# Mutating a minibinder against a Streptomyces DUF1330 protein

The target, a DUF1330 domain-containing protein from Streptomyces: MPAYIIARSHLKDSSEESKRGMQEYVEAYLRVVEDHPHTHLAQGVVAEVLEGEPREGAYFIQEFPSKEAALEFYHSPEYQKAVAIRQRHSVTEMILVDGAFEYQAD

The starting minibinder, 85 residues long: SDKERIQTIVFNVGFLVYLDREDELSDPEVLEEVQEDKRKLQEILKNATTLEELLEKAKETFSGDSEEDAKILENFAKFIEIYQQ

A model of the two together, with the target as the first chain:
Amino acid sequence: MPAYIIARSHLKDSSEESKRGMQEYVEAYLRVVEDHPHTHLAQGVVAEVLEGEPREGAYFIQEFPSKEAALEFYHSPEYQKAVAIRQRHSVTEMILVDGAFEYQAD
Amino acid sequence: SDKERIQTIVFNVGFLVYLDREDELSDPEVLEEVQEDKRKLQEILKNATTLEELLEKAKETFSGDSEEDAKILENFAKFIEIYQQ
Repeated sequence: MPAYIIARSHLKDSSEESKRGMQEYVEAYLRVVEDHPHTHLAQGVVAEVLEGEPREGAYFIQEFPSKEAALEFYHSPEYQKAVAIRQRHSVTEMILVDGAFEYQAD
Repeated sequence: SDKERIQTIVFNVGFLVYLDREDELSDPEVLEEVQEDKRKLQEILKNATTLEELLEKAKETFSGDSEEDAKILENFAKFIEIYQQ
């Protein structure tokens, strides 16, 4: 059953140091990603707040083959090096959500 | 596969486009510029099938004189290189 990492993130500040740090994070992430298959389903600014209070940041949704695969990725030593970089430069909230019931394929 | 690598590269280039302008997105003109870059990235994603083709299409699409276009192209080149090492 697939599972989803859902994150909301924004820079701690708009300095060039923070922007370069996030570029460094992306480079570190790319070196790890092929060992942990997943798909990007959503990324970006909030298009519209339909209900509730607005929240700062952009949202990301990544689909993993299973909850165990998502946890293996997140806790891998290689990804944790990238996490350290990201946490220096951004405020990030990240959760893992179980997938819904799967439907029969077409 | 090259298609999965292309998707990952395009997504992360788009992420950095957003972050580079994050503190300016309340300006509607800046938001529209970022959305236009996202539309360009989507076209590249639809049409590129190899990493070599990805770089060529990026060069055609982000061919302006702006500092923003130069940084986008630099990121494409760097991220493609990571997969070719």

The site combined a target helix, bearing M22, V26, L30 and E34, with neighbouring strands and loops around L11, H40 and V45. Binder helix 1 lay across both parts, with F15, L16 and L19 gathered around target M22. Binder helix 4 added F79, I82 and Y83 around target L30.

All structures and binding effects were computed rather than measured. Each candidate was made from, and compared with, the best design so far, called the template.

## R5S+L16T+L25F+K71Y

Predicted binding was reduced by R5S+L16T+L25F+K71Y. Serine gave up the salt bridge to target E34, and the shorter threonine kept target V26 but lost M22 and Q23. These losses may have outweighed the phenylalanine's packing on target V45 and the tyrosine's hydrogen bond to Q23.

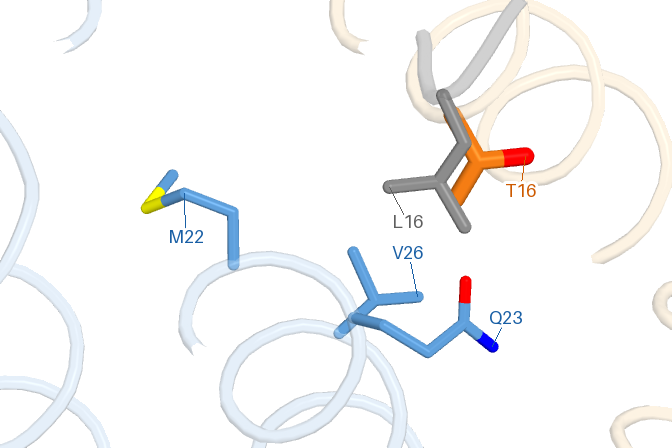
L16T beside target M22, Q23 and V26, with the old side chain gray, the new one orange and target residues blue. In every panel, a dashed line is a polar contact in that particular model; only those that persist from model to model count as bonds in the text.

## E22Q

E22Q outperformed the starting design in silico and became the template. Like the glutamate, this helix 1 glutamine lay against target H10 and L11 and hydrogen-bonded to the L11 backbone. Nearby, binder F15 shifted from target V26 toward S9 and A58. The glutamate had no salt bridge to the target, so a neutral amide was plausibly cheaper to withdraw from water.

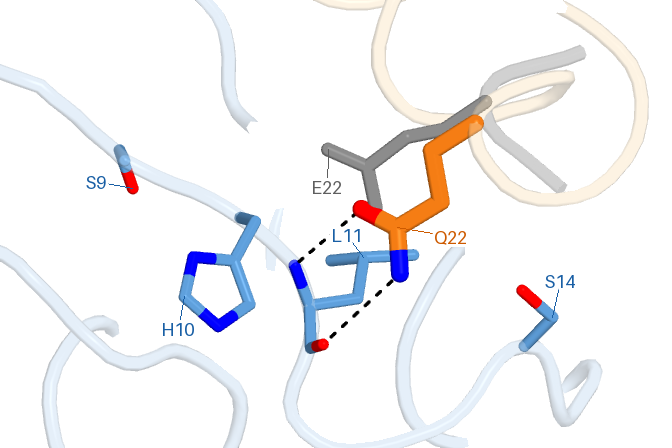
E22Q beside target S9, H10, L11 and S14.

## N12Q+L16F+D20E+K78R

With N12Q+L16F+D20E+K78R, predicted binding was essentially unchanged. The larger residues at binder positions 12 and 16 kept the same partners, while E20 and R78 formed salt bridges to target K19 and E27, respectively. Binder E20 also approached target E16, and that repulsion may have offset any gain.

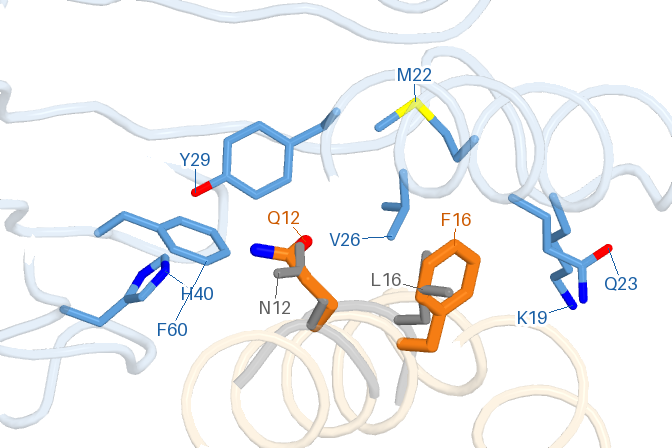
L16F and N12Q near target M22, Q23, V26 and Y29.

## R5K+Q22Y+L25E+F79Y

The calculation strongly disfavored R5K+Q22Y+L25E+F79Y. Lysine preserved the charge but not the salt bridge to target E34, and binder Y22 abandoned target H10 and L11 for E56. Binder E25 found no stable partner, while Y79 hydrogen-bonded to the target Q23 backbone. Losing polar anchors at both ends of helix 1 was a likely cause.

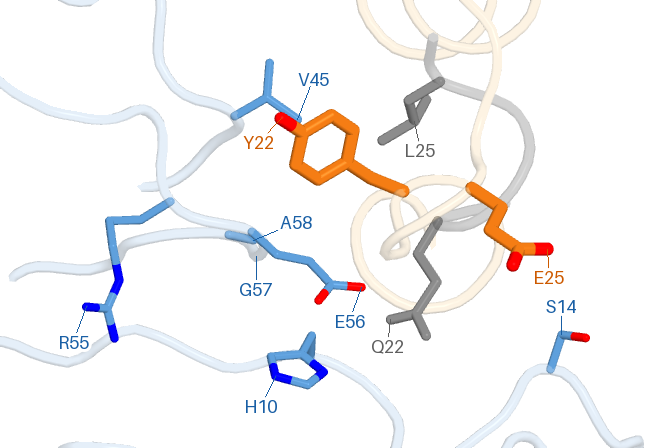
Q22Y and L25E near target H10, V45 and E56.

## R5Y+F15Q+Y18F+Q22Y

Predicted binding was much weaker for R5Y+F15Q+Y18F+Q22Y. The same two anchors disappeared, and binder F18 retained only target V45. Glutamine at position 15 touched target F60 instead of S9, M22 and A58, placing an amide in largely nonpolar surroundings. Any of these changes could have contributed.

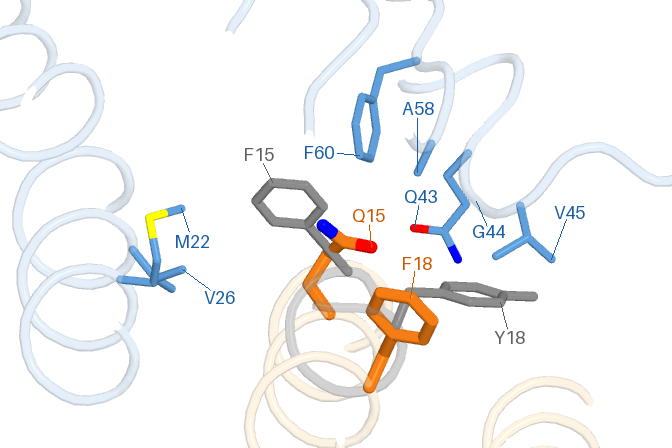
F15Q and Y18F near target M22, V45, A58 and F60.

## N12G+K38Y+K57M+E68Q

N12G+K38Y+K57M+E68Q made little difference in silico. Glycine surrendered most of the packing on target V26 and Y29, while the helix 2 tyrosine exchanged a backbone hydrogen bond for packing on target Q43 and G44. A loss and a gain may have cancelled. Binder positions 57 and 68 stayed off the interface.

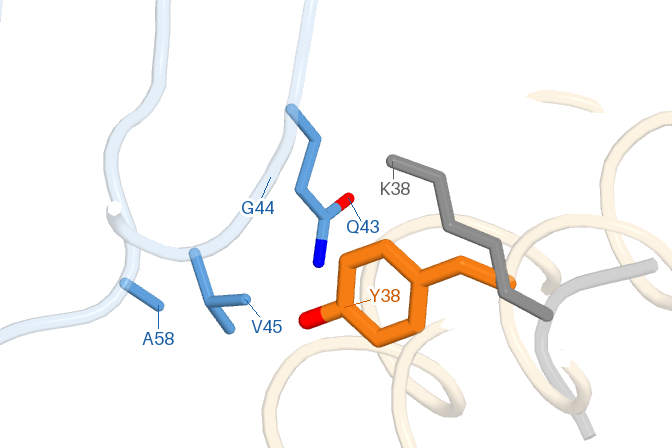
K38Y beside target Q43, G44 and V45.

## Q7Y+T8V+L19F+L25F

The combination Q7Y+T8V+L19F+L25F was predicted to be harmless, but no improvement. Binder Y7 hydrogen-bonded to the target H40 backbone, V8 stayed on target L30, and F25 met target V45. The ring at position 19 added target S9 and F60, but binder F15 lost S9 and A58, suggesting that the two rings competed for space.

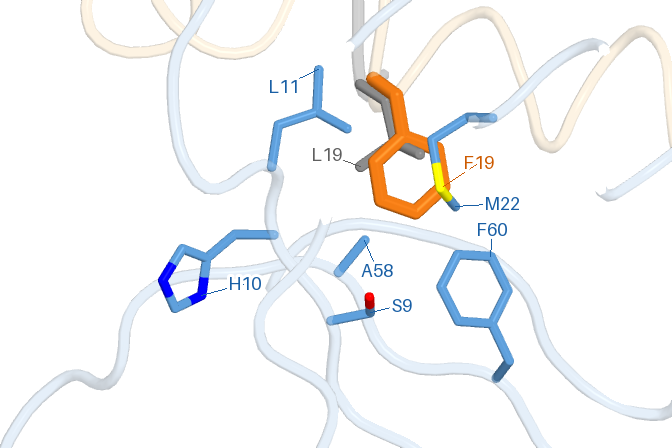
L19F among target S9, H10, L11, M22 and F60.

## F11A

F11A left predicted binding about the same. Alanine still rested against target H40 and Q43, and binder T8 picked up target Y29 and H40. The aromatic ring was apparently dispensable at this point on helix 1.

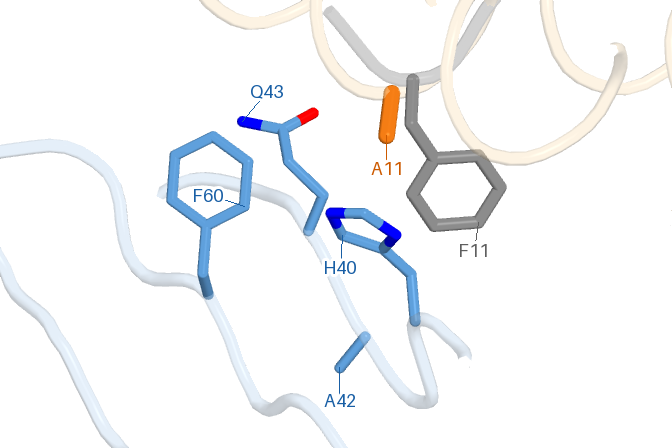
F11A beside target H40, A42 and Q43.

## S26G

The calculation was indifferent to S26G. This binder loop position had no lasting contact with the target as either residue, so there was little to gain or lose.

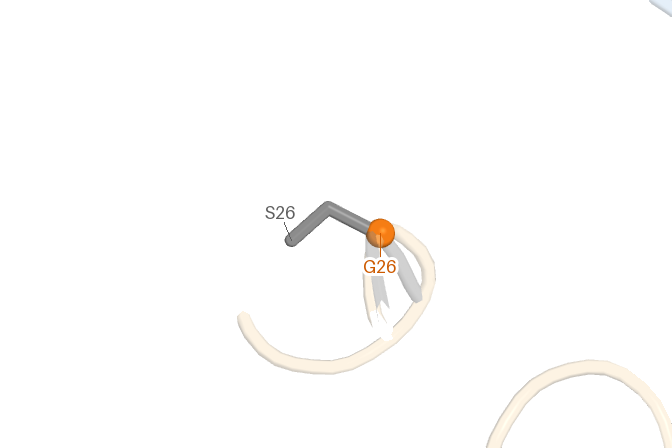
S26G, with no target residue close enough to draw.

## F11S+F15L+D20W+I82E

F11S+F15L+D20W+I82E underperformed by a wide margin in silico. Serine only grazed target H40 and Q43, and leucine, like the earlier glutamine at position 15, traded target S9, M22 and A58 for F60. Tryptophan leaned on target K19, while glutamate paired with target R31 but sat near the like-charged E27. Thinner packing along helix 1 probably contributed.

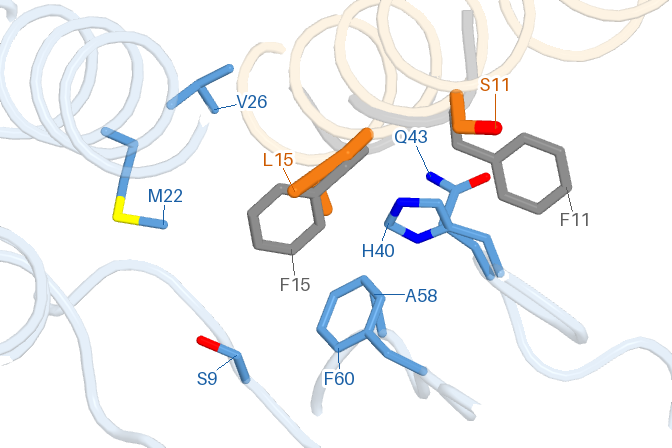
F15L and F11S near target M22, H40, Q43 and F60.

## Q7N+Q35L+K57M+F79L

Predicted binding held steady with Q7N+Q35L+K57M+F79L. Binder N7 hydrogen-bonded to the target H40 backbone, L35 merely brushed target V45, and M57 remained uninvolved. Leucine at position 79 released the polar target residues Q23 and E27 but kept V26 and L30, perhaps the contacts that mattered.

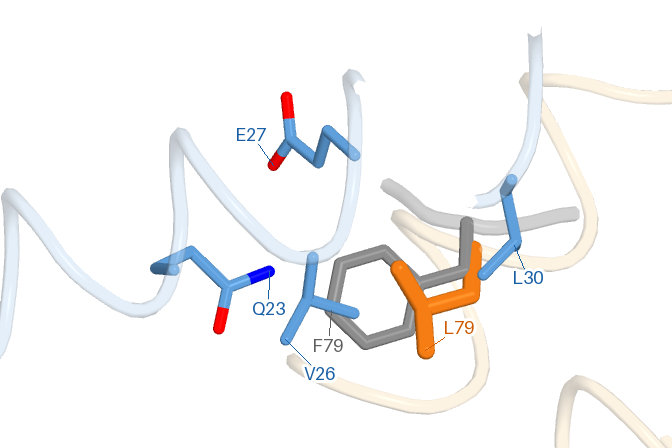
F79L beside target Q23, V26, E27 and L30.

## F11S

On its own, F11S was predicted to be harmful. Serine still touched target H40 and Q43, although binder T8 lost its packing on target L30 and Y83 its hydrogen bond there. Since alanine was tolerated, small size was an unlikely explanation. The cost of burying a hydroxyl, or serine's lower helix propensity, fitted better.

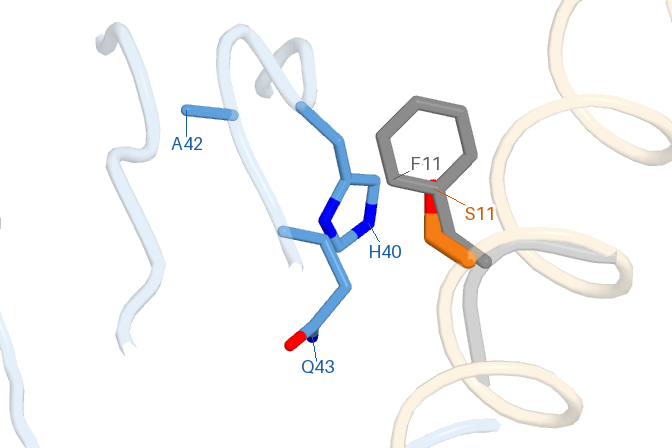
F11S beside target H40, A42 and Q43.

## R5F+L19Q+Q22E+K78Q

R5F+L19Q+Q22E+K78Q sharply reduced predicted binding. Phenylalanine met target V33 but could not replace the E34 salt bridge, and binder Q19 brought a polar group against target L11 and M22. Q22E reversed the earlier favorable mutation. A hydrogen bond from binder Q78 to target Q23 evidently did not compensate.

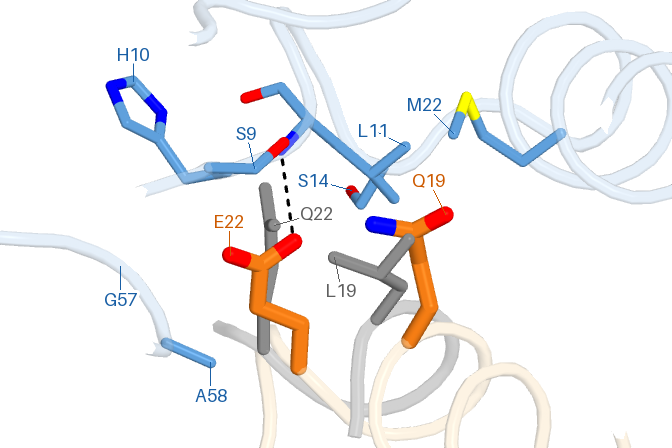
L19Q and Q22E near target H10, L11 and M22.

## F11A+Q35L+K38F+F79L

Predicted binding improved with F11A+Q35L+K38F+F79L, and this candidate became the template. On helix 2, L35 now packed against target V45 and A47, and F38 covered target Q43, G44 and V45 in place of lysine's backbone hydrogen bond. Binder A11 kept target H40 and Q43, and L79 kept target V26 and L30.

A joint hydrophobic patch around target V45 was a reasonable explanation. Only K38F was new, the others having appeared in neutral candidates, but it was never tested alone and may have needed them.

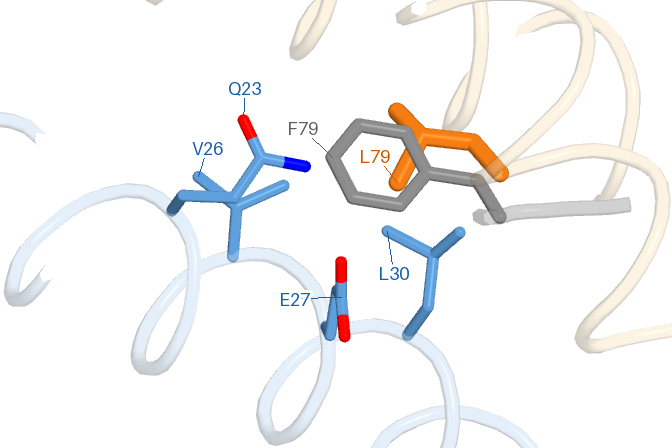
F79L near target Q23, V26, E27 and L30.

## R5M+A11M+L19M+F38M

Against the new template, R5M+A11M+L19M+F38M was heavily disfavored by the calculation. Binder M5 packed on the target helix without a salt bridge, and M38 scarcely reached target Q43 and V45. Binder M19 moved off target M22 toward S9 and H10, while M11 kept alanine's partners. Flexible methionine seemingly could not supply the charge or shapes it replaced.

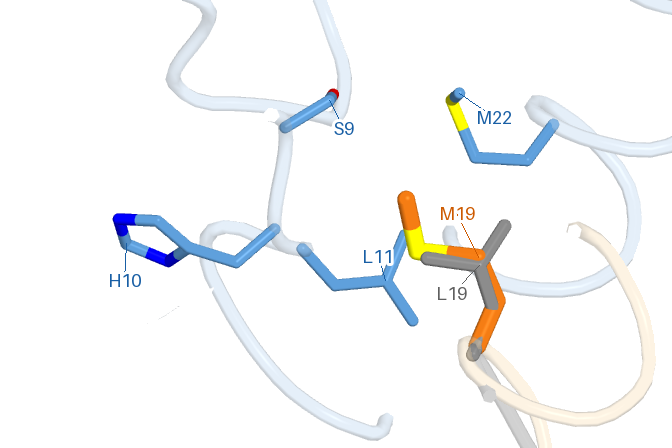
L19M beside target S9, H10, L11 and M22.

## E81D

E81D had no appreciable effect on predicted binding. The mutation shortened a helix 4 side chain while keeping its charge, and neither version engaged the target.

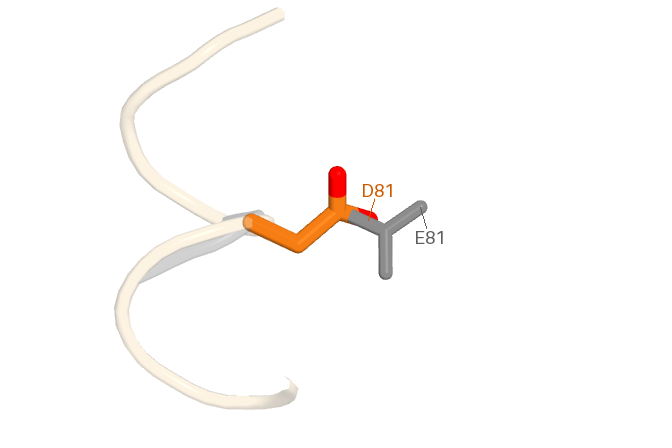
E81D, with no target residue near enough to show.

## A11S+N75Q+Y83R+Q85S

A11S+N75Q+Y83R+Q85S underperformed the template in silico. Serine hydrogen-bonded to target H40 and arginine formed a salt bridge with target E34, but binder positions 82 and 83 both lost packing on target L30. Positions 75 and 85 remained marginal or out of contact. The lost packing and the serine at 11, already disfavored alone, were both plausible causes.

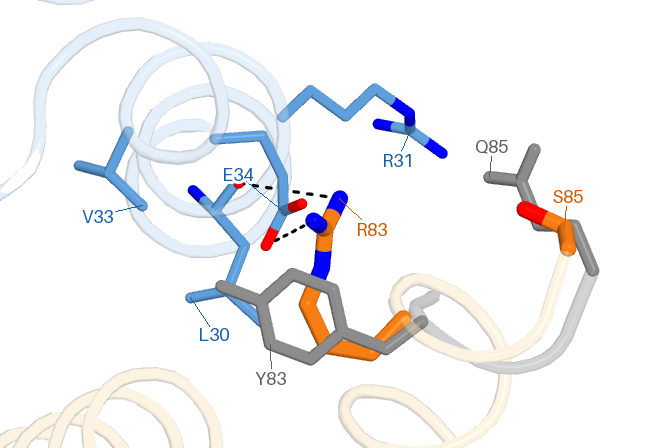
Y83R and Q85S near target L30, R31, V33 and E34.

## The final design and what the target wants

The best design carried F11A+E22Q+Q35L+K38F+F79L: SDKERIQTIVANVGFLVYLDRQDELSDPEVLEEVLEDFRKLQEILKNATTLEELLEKAKETFSGDSEEDAKILENFAKLIEIYQQ

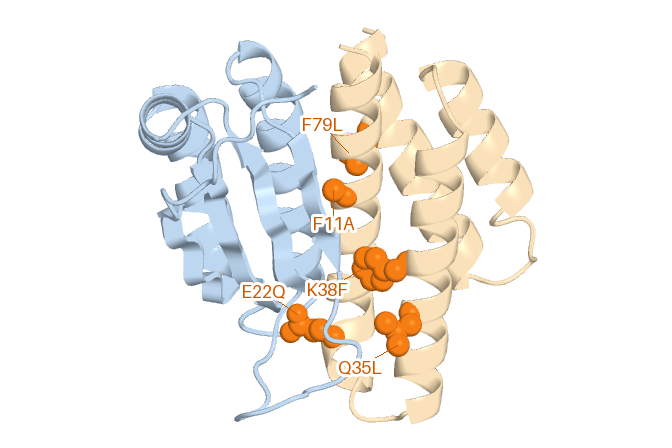
The final complex, with the target pale blue, the binder pale orange and side chains that differ from the start as orange spheres.

The predictions favored a helix 1 with a hydrophobic centre and polar ends. That meant phenylalanine at binder position 15 and leucine, or phenylalanine, at 19 against target M22, with arginine at 5 for target E34 and glutamine at 22 for the target L11 backbone. Only the glutamine's benefit was isolated. Every candidate replacing binder R5 or F15 fared worse, but always with other mutations present.

Around that helix, the calculation favored binder L35 and F38 together over target V45, and nonpolar packing from positions 79, 82 and 83 on target L30. Leucine sufficed at 79, and alanine at 11.

The predictions argued against serine at binder position 11 and glutamate at 22 and, less directly, against tyrosine at 22 or polar residues at 15 and 19. Extra salt bridges at the rim brought no evident predicted gain in the combinations tried.